# Side-chain preferences at the interface of a minibinder and a lipocalin-like protein

A phenylalanine on one strand of the target lay at the heart of the binding site, among other aromatic residues and within reach of two of the binder's helices. The target was a lipocalin-like domain-containing protein from Eubacteriales, and the binder a three-helix miniprotein of 71 residues. All structures and effects on binding described here were computed, and none was tested by experiment.

Target sequence: MKKNFLLLFTTFLLFTLTATGCSNKVSGNLGKDGIKLVGTWNGVGNALGRDASYNCDYLSFSIDKEGQFTLKDITQNKTCLSGGLSVSSSKFSLNTGSETAVGLPSGWDDLGSGSTLSYTMPSENILVLTYDNVSYLFKKYKNGTQSDSANTTGPLLNLTENDVWYSKEDFTTDTNRYKLSLYDNYMELHSLDEKAATENEPAFITNFFYLSSRDNEFTFYTYKDDSMNLPAVFKDLPNGFSKCTMKIHAENNSLTLSYKGQNLLFTNK

Starting design: MSERLRELLREFREIIREVEEKLENGEDPTEALNRLYRVVEEILIVADEEEYRDVVKQVHAVLIMFDANEE

This is the structural model for those sequences.
């Protein structure tokens, strides 16, 4: 009873300060390092190296400019945990008062006041959070028209209507030798060679893993070994993972894969 | 789930932890990453579409972490 009064009084005090517009630092402290964290981050897949009991697709992590955070189950529309977030170096510190976590994914069930998480931002849109040796990946949620108009034509997600592309191999007499299928964060390359596969059952070659974009140029990793029938554009790739580029001109139905000045053109017709 | 797929997923998870540990310690994870992708190719043969998609998501996350350490 008295604890509930103190929690309610503390919450009421925070709202009072916010309503007067005096200070934005009532419950958190993002500092210089934390400003890039402001926004909404959606969980993606399973925790790294874990099975489906560690799934976080349902989880949203919102951080405002005052350093207030909310962890939310978006499928049930229920708050799992909320409070203040303080950022120092590459770590988060949580202040949740007397609130206890509800419905957080495996390994994070005991997050609360005084919890410390490590974070890494591989890109401005990707956040990896680690607590108690469990690492969850989050992707920044695009909500609103001002997120970045120069990059809105870039992300693979914006191509769902045109998610299958076909190539002509300029170095061969064959037509439409490759099929590229675009997904949220990766692409699949298949062979359409009549000797290896038909269009209905194309032979898988490799994946391309999206990393970043600027304007209409995308950077991705691709994998090569000596057994793969990769397109001639990639003939000079070293074995293992290499960074390659892709340009998409959706207005012209044109997609170009590039490596070291070599190009392969795809169209979505 | 087949016995082969369970074995492949166990190996997959072990290699991911190895890559993460090497990145944390400033060690070169390239050989482990190559082993990881070869296991993924075997998983493609025996996994259903949902199981394969989950594996690909984890490879994506590991490559993002690897790329961040290259810069």
């Amino acid at each position: 009873m008295k604890k509930n009064f103190l929690l309610l009084f503390t919450t009421f005090l925070l709202f009072t300060l916010t309503a007067t517009g005096c200070s934005n630092k009532v419950s958190g402290n993002l500092g210089k390092d934390g400003i890039k964290l402001v926004g909404t981050w959606n969980g993606v897949g399973n925790a790294l190296g874990r099975d489906a009991s560690y799934n976080c697709d349902y989880l949203s992590f919102s951080i405002d400019k005052e350093g207030q955070f909310t962890l939310k189950d978006i499928t049930q529309n229920k708050t799992c945990l909320s409070g203040g977030l303080s950022v120092s170096s590459s770590k988060f510190s949580l202040n949740t008062g007397s609130e206890t976590a509800v419905g957080l994914p495996s390994g994070w069930d005991d997050l609360g006041s005084g919890s410390t998480l490590s974070y890494t931002m591989p890109s401005e849109n990707i956040l990896v959070l680690t607590y108690d040796n469990v690492s969850y990946l989050f992707k920044k949620y695009k909500n609103g028209t001002q997120s970045d108009s120069a990059n809105t034509t870039g992300p693979l997600l914006n191509l769902t209507e045109n998610d299958v592309w076909y190539s002509k191999e300029d170095f061969t007499t064959d037509t439409n030798r490759y099929k590229l299928s675009l997904y949220d964060n990766y692409m699949e390359l298949h062979s359409l060679d009549e000797k290896a596969a038909t269009e209905n059952e194309p032979a898988f070659i490799t994946n391309f893993f999206y990393l970043s974009s600027r304007d209409n140029e995308f950077t991705f990793y691709t994998y090569k070994d000596d057994s793969m029938n990769l397109p001639a554009v990639f003939k000079d790739l070293p074995n293992g993972f290499s960074k390659c580029t892709m340009k998409i001109h959706a207005e012209n139905n044109s997609l170009t894969l590039s490596y070291k000045g070599q190009n392969l053109l795809f169209t979505n017709k | 789930m087949s016995e082969r797929l369970r074995e492949l997923l166990r190996e997959f998870r072990e290699i991911i932890r190895e890559v993460e540990e090497k990145l944390e310690n400033g060690e070169d994870p390239t050989e482990a990453l190559n082993r990881l992708y070869r296991v993924v190719e075997e998983i493609l043969i025996v996994a259903d579409e949902e199981e394969y998609r989950d594996v690909v998501k984890q490879v994506h996350a590991v490559l993002i972490m690897f790329d961040a350490n290259e810069e």

That phenylalanine, Phe209, formed an aromatic surface with the target's Tyr221, Tyr223 and Phe241, which binder helices 2 and 3 covered. Helix 1 rested against the target loop containing Leu48 and Gly49. Each trial was built on and compared with the working design, the best sequence up to that point.

## Helix 3 and the aromatic surface

In trial 1, V56N/D67N sharply reduced predicted binding. On binder helix 3, Val56 had rested against the target's Tyr186 and Phe209, while Asp67 had touched Leu211 and Tyr221 and formed a salt bridge with Lys243. The substitutions made the first side chain polar and removed the charge from the second. The variant could not be placed reliably, and the loss could not be assigned to either change.

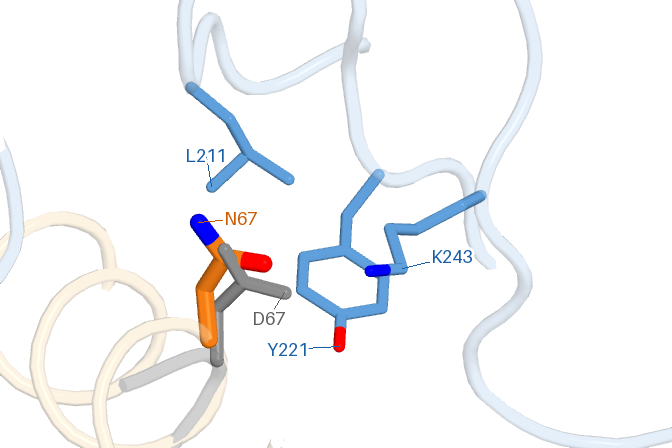
D67N overlaid on the earlier design's pose, with the old side chain in gray, the new one in orange and target residues Leu211, Tyr221 and Lys243 in blue. Only one of the repeated predictions is pictured each time, with dashes for its possible hydrogen bonds; the text goes by what most predictions agree on, which may be fewer bonds.

Trial 2, R38W/L63V, was predicted to destabilize the complex severely. Binder Arg38, on helix 2, had only grazed the target's Tyr223, whereas Leu63 had nestled among Phe209, Tyr221 and Phe241. A shorter, β-branched valine may have filled that space poorly, but no dependable pose emerged, and the bulky tryptophan could also have contributed. The starting sequence remained the working design.

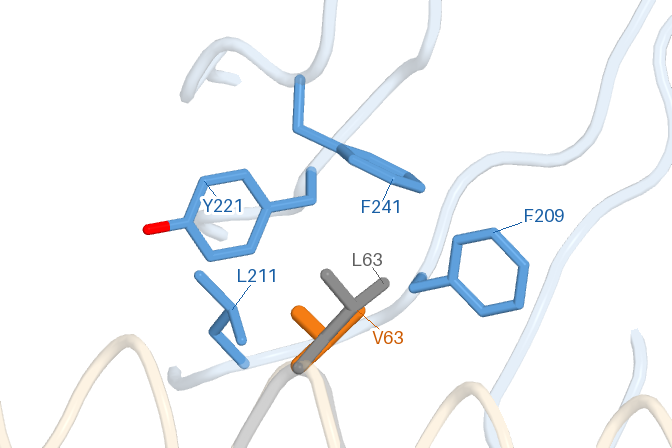
L63V overlaid on the earlier pose, with target residues Phe209, Leu211, Tyr221 and Phe241.

## Helix 1 and the Leu48 loop

With E20W/E70Q in trial 3, predicted affinity increased, and the variant became the working design. Binder Glu20 had touched the target's Leu48; tryptophan kept that contact and extended to Val128, plausibly because a broad indole suits aliphatic neighbors better than a carboxylate does. Binder position 70 merely brushed Tyr221 before and after, making Trp20 the likelier contributor, although it was not tested alone. Elsewhere, binder Tyr52 and Asp54 gained hydrogen bonds to the target's Glu188 and Asn46, respectively, and binder Ile16 lost contact with Gly49.

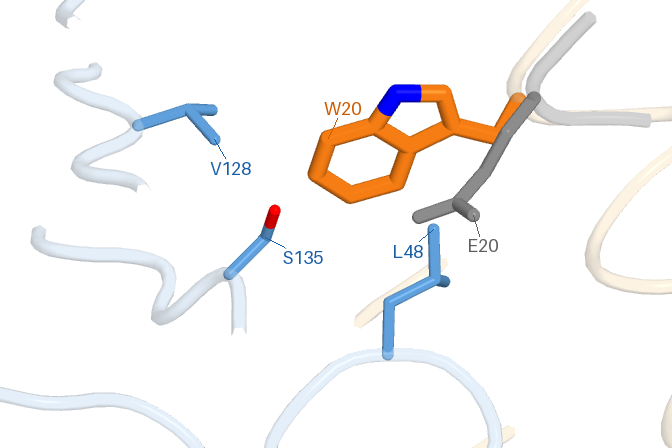
E20W with target residues Leu48, Val128 and Ser135.

## The aromatic surface and its borders

In trial 4, L63W/I64L was predicted to diminish binding greatly. Binder Trp63 met the same aromatic rings as the leucine had, and Leu64 kept the isoleucine's contact with target Val44 while adding Lys139. However, hydrogen bonds from binder Tyr37 to Asn207 and from binder Asp54 to Asn46 disappeared. The larger ring may have disturbed the fit of the helices, though its effect was inseparable from that of I64L.

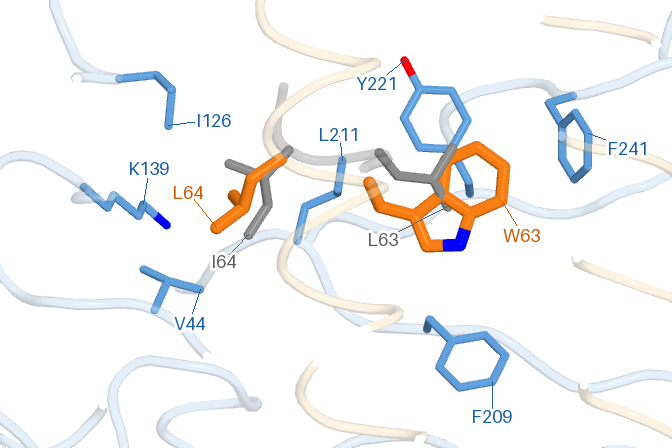
L63W/I64L with target residues including Val44, Lys139, Phe209, Tyr221 and Phe241.

The K57Q/L63E variant of trial 5 was much less likely to bind, by the model, and had no well-defined pose. Binder Lys57 had made only marginal contact with the target's Asp57. The more probable cause was therefore the glutamate at binder position 63, whose charge would be costly to bury among aromatic rings.

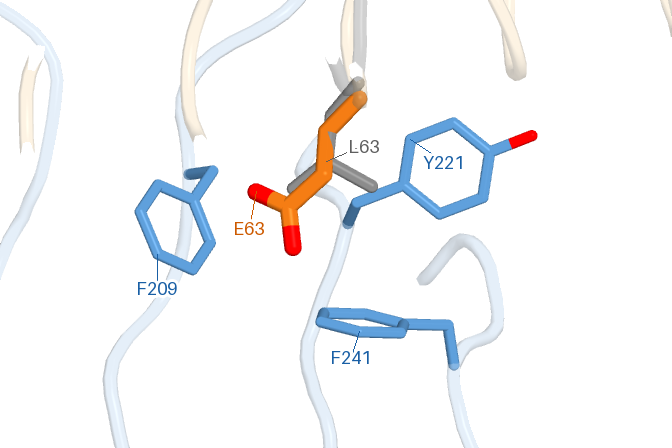
L63E overlaid on the earlier pose, with target residues Phe209, Tyr221 and Phe241.

Trial 6 introduced V56Q/D67N, and predicted affinity decreased steeply. As in trial 1, an amide replaced the binder valine beside the target's Tyr186 and Phe209, while target Lys243 lost its charged partner. The longer glutamine did not rescue this combination, and the binder's placement was again too uncertain to reveal new contacts.

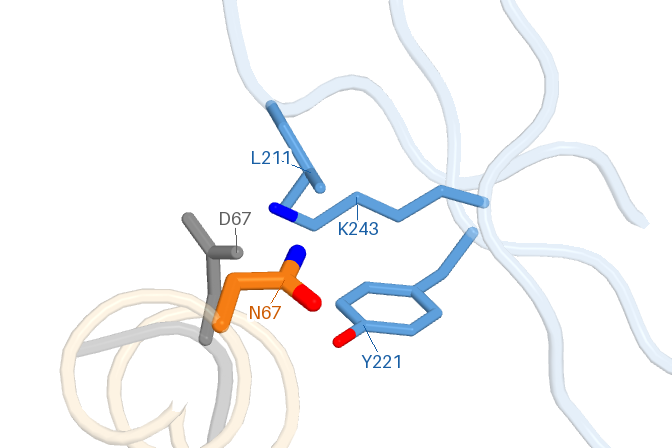
D67N superimposed on the earlier pose, beside target residues Leu211, Tyr221 and Lys243.

For Y37H/D67Y, in trial 7, predicted binding was greatly reduced. Tyr37 on binder helix 2 had lain against the target's Phe204, Phe209, Tyr223 and Phe241 and hydrogen-bonded to Thr206 and Asn207. Histidine offered a smaller, more polar ring, and tyrosine at binder position 67 could not form a salt bridge. Either change might have mattered, but there was no reliable structure to distinguish them.

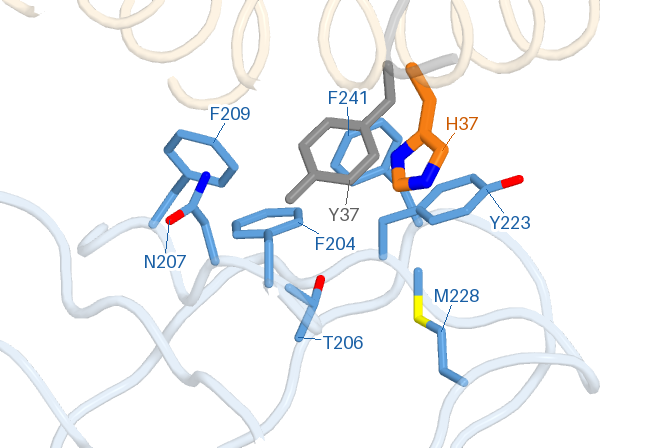
Y37H overlaid on the earlier pose, with target residues including Phe204, Asn207, Phe209, Tyr223 and Phe241.

Trial 8, V56T/L63K, was predicted to destabilize the complex strongly and yielded no convincing pose. Threonine preserved the shape of binder Val56 while adding a hydroxyl, and lysine brought a charge to the position facing the target's Phe209, Tyr221 and Phe241. Together with trial 5, this suggested that the pocket disfavored charge of either sign, although both trials included a second substitution.

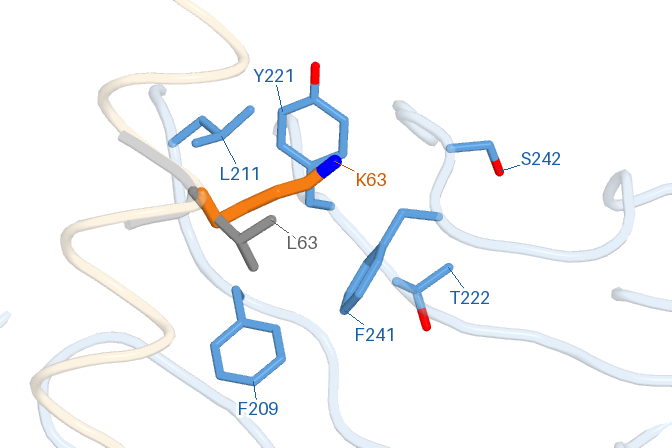
L63K overlaid on the earlier pose, with target residues including Phe209, Leu211, Tyr221 and Phe241.

## The flanking loops and Lys243

In trial 9, R17E/A68I caused a large decrease in predicted affinity. In the working design, binder Arg17 had no persistent target contact, while Ala68, near the end of helix 3, touched the target's Ile126. Isoleucine may have crowded that spot, or the charge reversal may have unsettled helix 1. Without a trustworthy pose, both explanations remained conjecture.

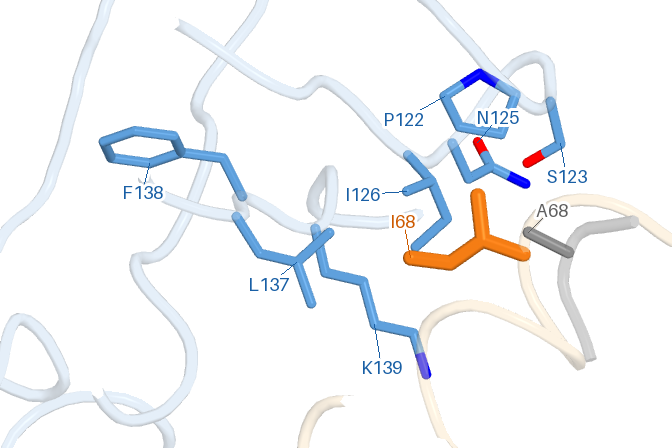
A68I overlaid on the earlier pose, with target residues including Pro122, Ile126 and Leu137.

Trial 10, F66W/D67N, left predicted binding essentially unchanged, and the working design was kept. Binder Trp66 retained contact with the target's Tyr221 and added Phe241. Asn67 stayed against Leu211, lost Tyr221 and hydrogen-bonded to Lys243 in place of the salt bridge. Binder Tyr37 also lost its bond to Thr206, and binder Glu41 approached the like-charged Asp225. The salt bridge thus appeared dispensable here, perhaps because the larger ring compensated.

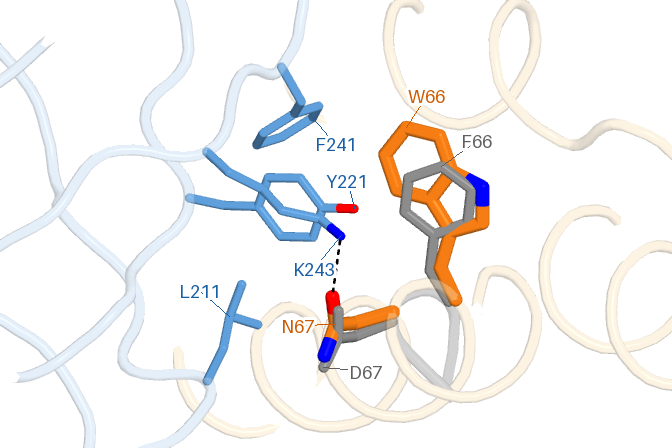
F66W/D67N with target residues Leu211, Tyr221, Phe241 and Lys243.

V56A/I64V, in trial 11, made the design far less likely to bind, by the model. Binder Ala56 still touched the target's Tyr186 but no longer reached Phe209, and Val64 exchanged Val44 for Pro122, Ile126 and Leu211. Binder Tyr52 and Asp54 lost their hydrogen bonds to Glu188 and Asn46, while binder Ile16 and Glu49 gained contacts. Two smaller side chains may have loosened the packing, but these mixed changes did not clearly explain so large a loss.

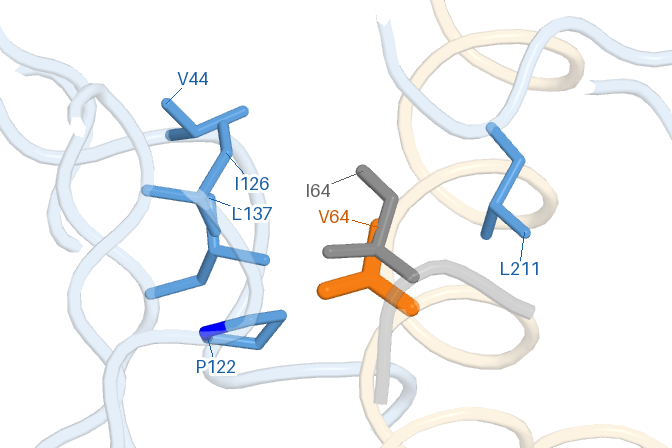
I64V with target residues Val44, Pro122, Ile126, Leu137 and Leu211.

After W20L/D54N in trial 12, predicted affinity was about the same, and neither substitution was adopted. Binder Leu20 touched the target's Leu48 but not Val128, and Asn54 gave up the hydrogen bonds to Asn46 and the Ala52 backbone. Binder Gln58 gained a bond to the backbone of Gly49. A smaller hydrophobic residue therefore seemed adequate at position 20, at least in this pairing.

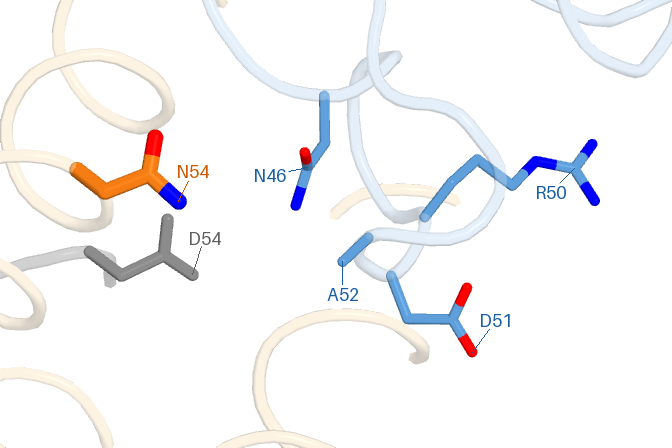
D54N with target residues Asn46, Arg50, Asp51 and Ala52.

## Around Tyr186 and Phe204

Trial 13, R38I/R53Y, was predicted to diminish binding sharply. Binder Arg38 had been peripheral, but Arg53 on helix 3 had leaned on the target's Tyr183, hydrogen-bonded to Tyr186 and formed a salt bridge with Glu188. Tyrosine could not reproduce that charge pairing, which offered one explanation, although the variant had no reliable pose and R38I could not be excluded.

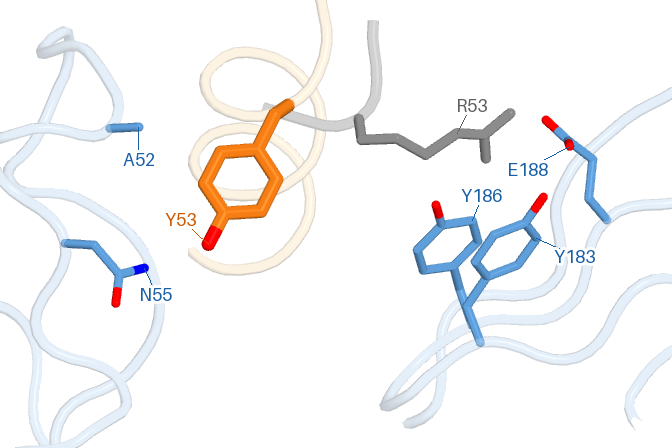
R53Y overlaid on the earlier pose, with target residues including Tyr183, Tyr186 and Glu188.

With V56F/H60V in trial 14, predicted binding was heavily reduced. Binder His60 had contacted the target's Asn185 and Phe209 and hydrogen-bonded to the backbone of Tyr210, which a valine side chain cannot do. One helical turn away, phenylalanine may have been too large for the space beside Tyr186. The complex was too uncertain to separate these effects.

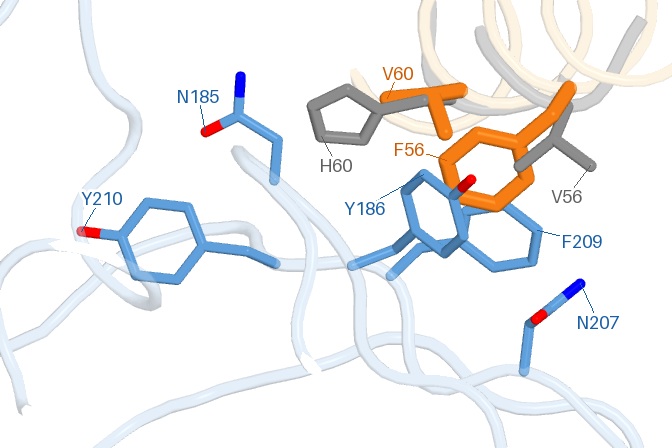
V56F/H60V overlaid on the earlier pose, with target residues Asn185, Tyr186, Asn207, Phe209 and Tyr210.

Trial 15, Y37W/L44R, was predicted to stabilize the complex, and both helix 2 substitutions entered the working design. Binder Trp37 kept the contacts with the target's Phe204, Phe209, Tyr223 and Phe241 but lacked tyrosine's hydrogen bonds. Arg44 lay against Phe204 as leucine had, and binder Asn34 lost contact with Tyr223. Broader aromatic coverage may have outweighed the lost bonds, and arginine can interact favorably with a phenyl ring, but the contacts alone did not account for the gain.

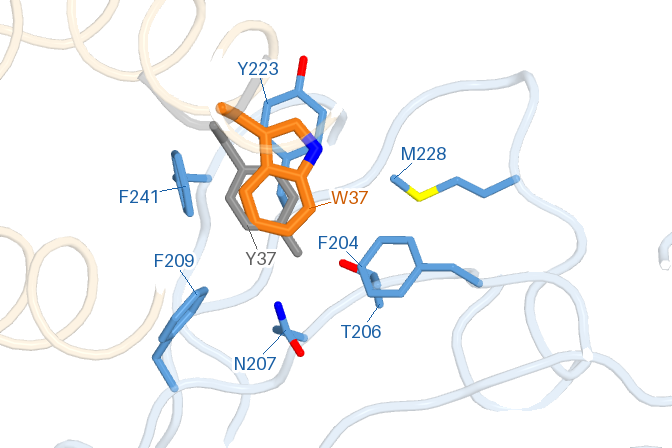
Y37W with target residues including Phe204, Phe209, Tyr223, Met228 and Phe241.

In trial 16, V56N/N69F was predicted to boost binding and was carried forward. Binder Asn56 preserved valine's contacts with the target's Tyr186 and Phe209 and added a hydrogen bond to Tyr186. Binder Asn69 had scarcely reached Pro122, whereas phenylalanine lay against both Pro122 and Thr120. Helix 1 gained contacts with the Leu48 loop, although the bonds to target Glu188 and Asn46 were lost. Since V56N had also appeared in trial 1, its effect either depended on context or was outweighed by an accompanying substitution.

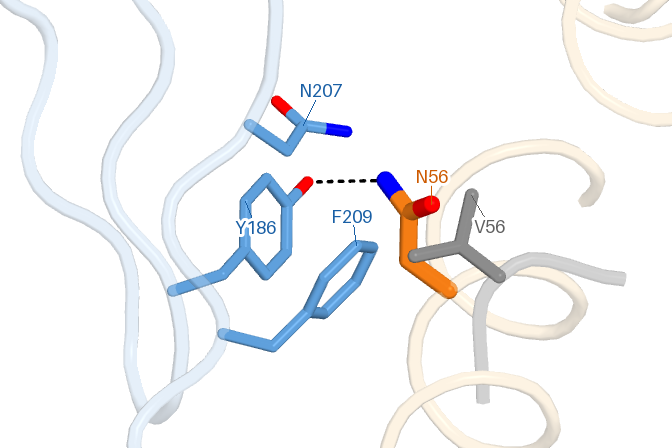
V56N with target residues Tyr186, Asn207 and Phe209.

## The interface as a whole

The best design overall came from trial 16 and carried E20W/Y37W/L44R/V56N/N69F/E70Q. Its predicted binding was greatly improved over the start, and its interface was modeled with confidence.

Final design: MSERLRELLREFREIIREVWEKLENGEDPTEALNRLWRVVEEIRIVADEEEYRDVNKQVHAVLIMFDAFQE

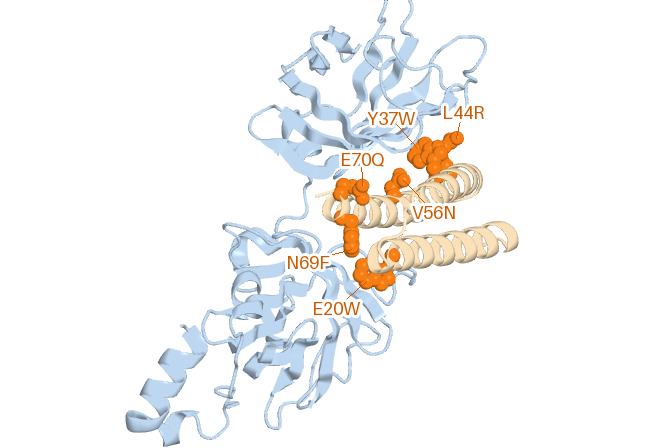
The final complex, with the target in pale blue, the binder in pale orange and the side chains that differ from the start as orange spheres.

The predictions favored a binder that covered the target's aromatic surface with closely fitting nonpolar side chains. Leucine was preferred at binder position 63, where every variant with a smaller, larger or charged residue fared much worse. Position 37 suited a large aromatic ring, with tryptophan alongside Arg44 performing best. At the margins, the favored designs placed tryptophan or leucine at position 20 against the target's Leu48, and phenylalanine at position 69 against Thr120 and Pro122.

Along binder helix 3, the predictions supported a compact valine or asparagine at position 56 that reached both Tyr186 and Phe209, and the retention of Arg53 and His60. Position 67 suited a polar partner for the target's Lys243, either aspartate or, in the presence of Trp66, asparagine. Because substitutions came in pairs, these preferences remained inferences. Within that limit, the changes to avoid were charge or altered size at position 63, a small polar ring at 37, a very small or bulky residue at 56, and added bulk at 68.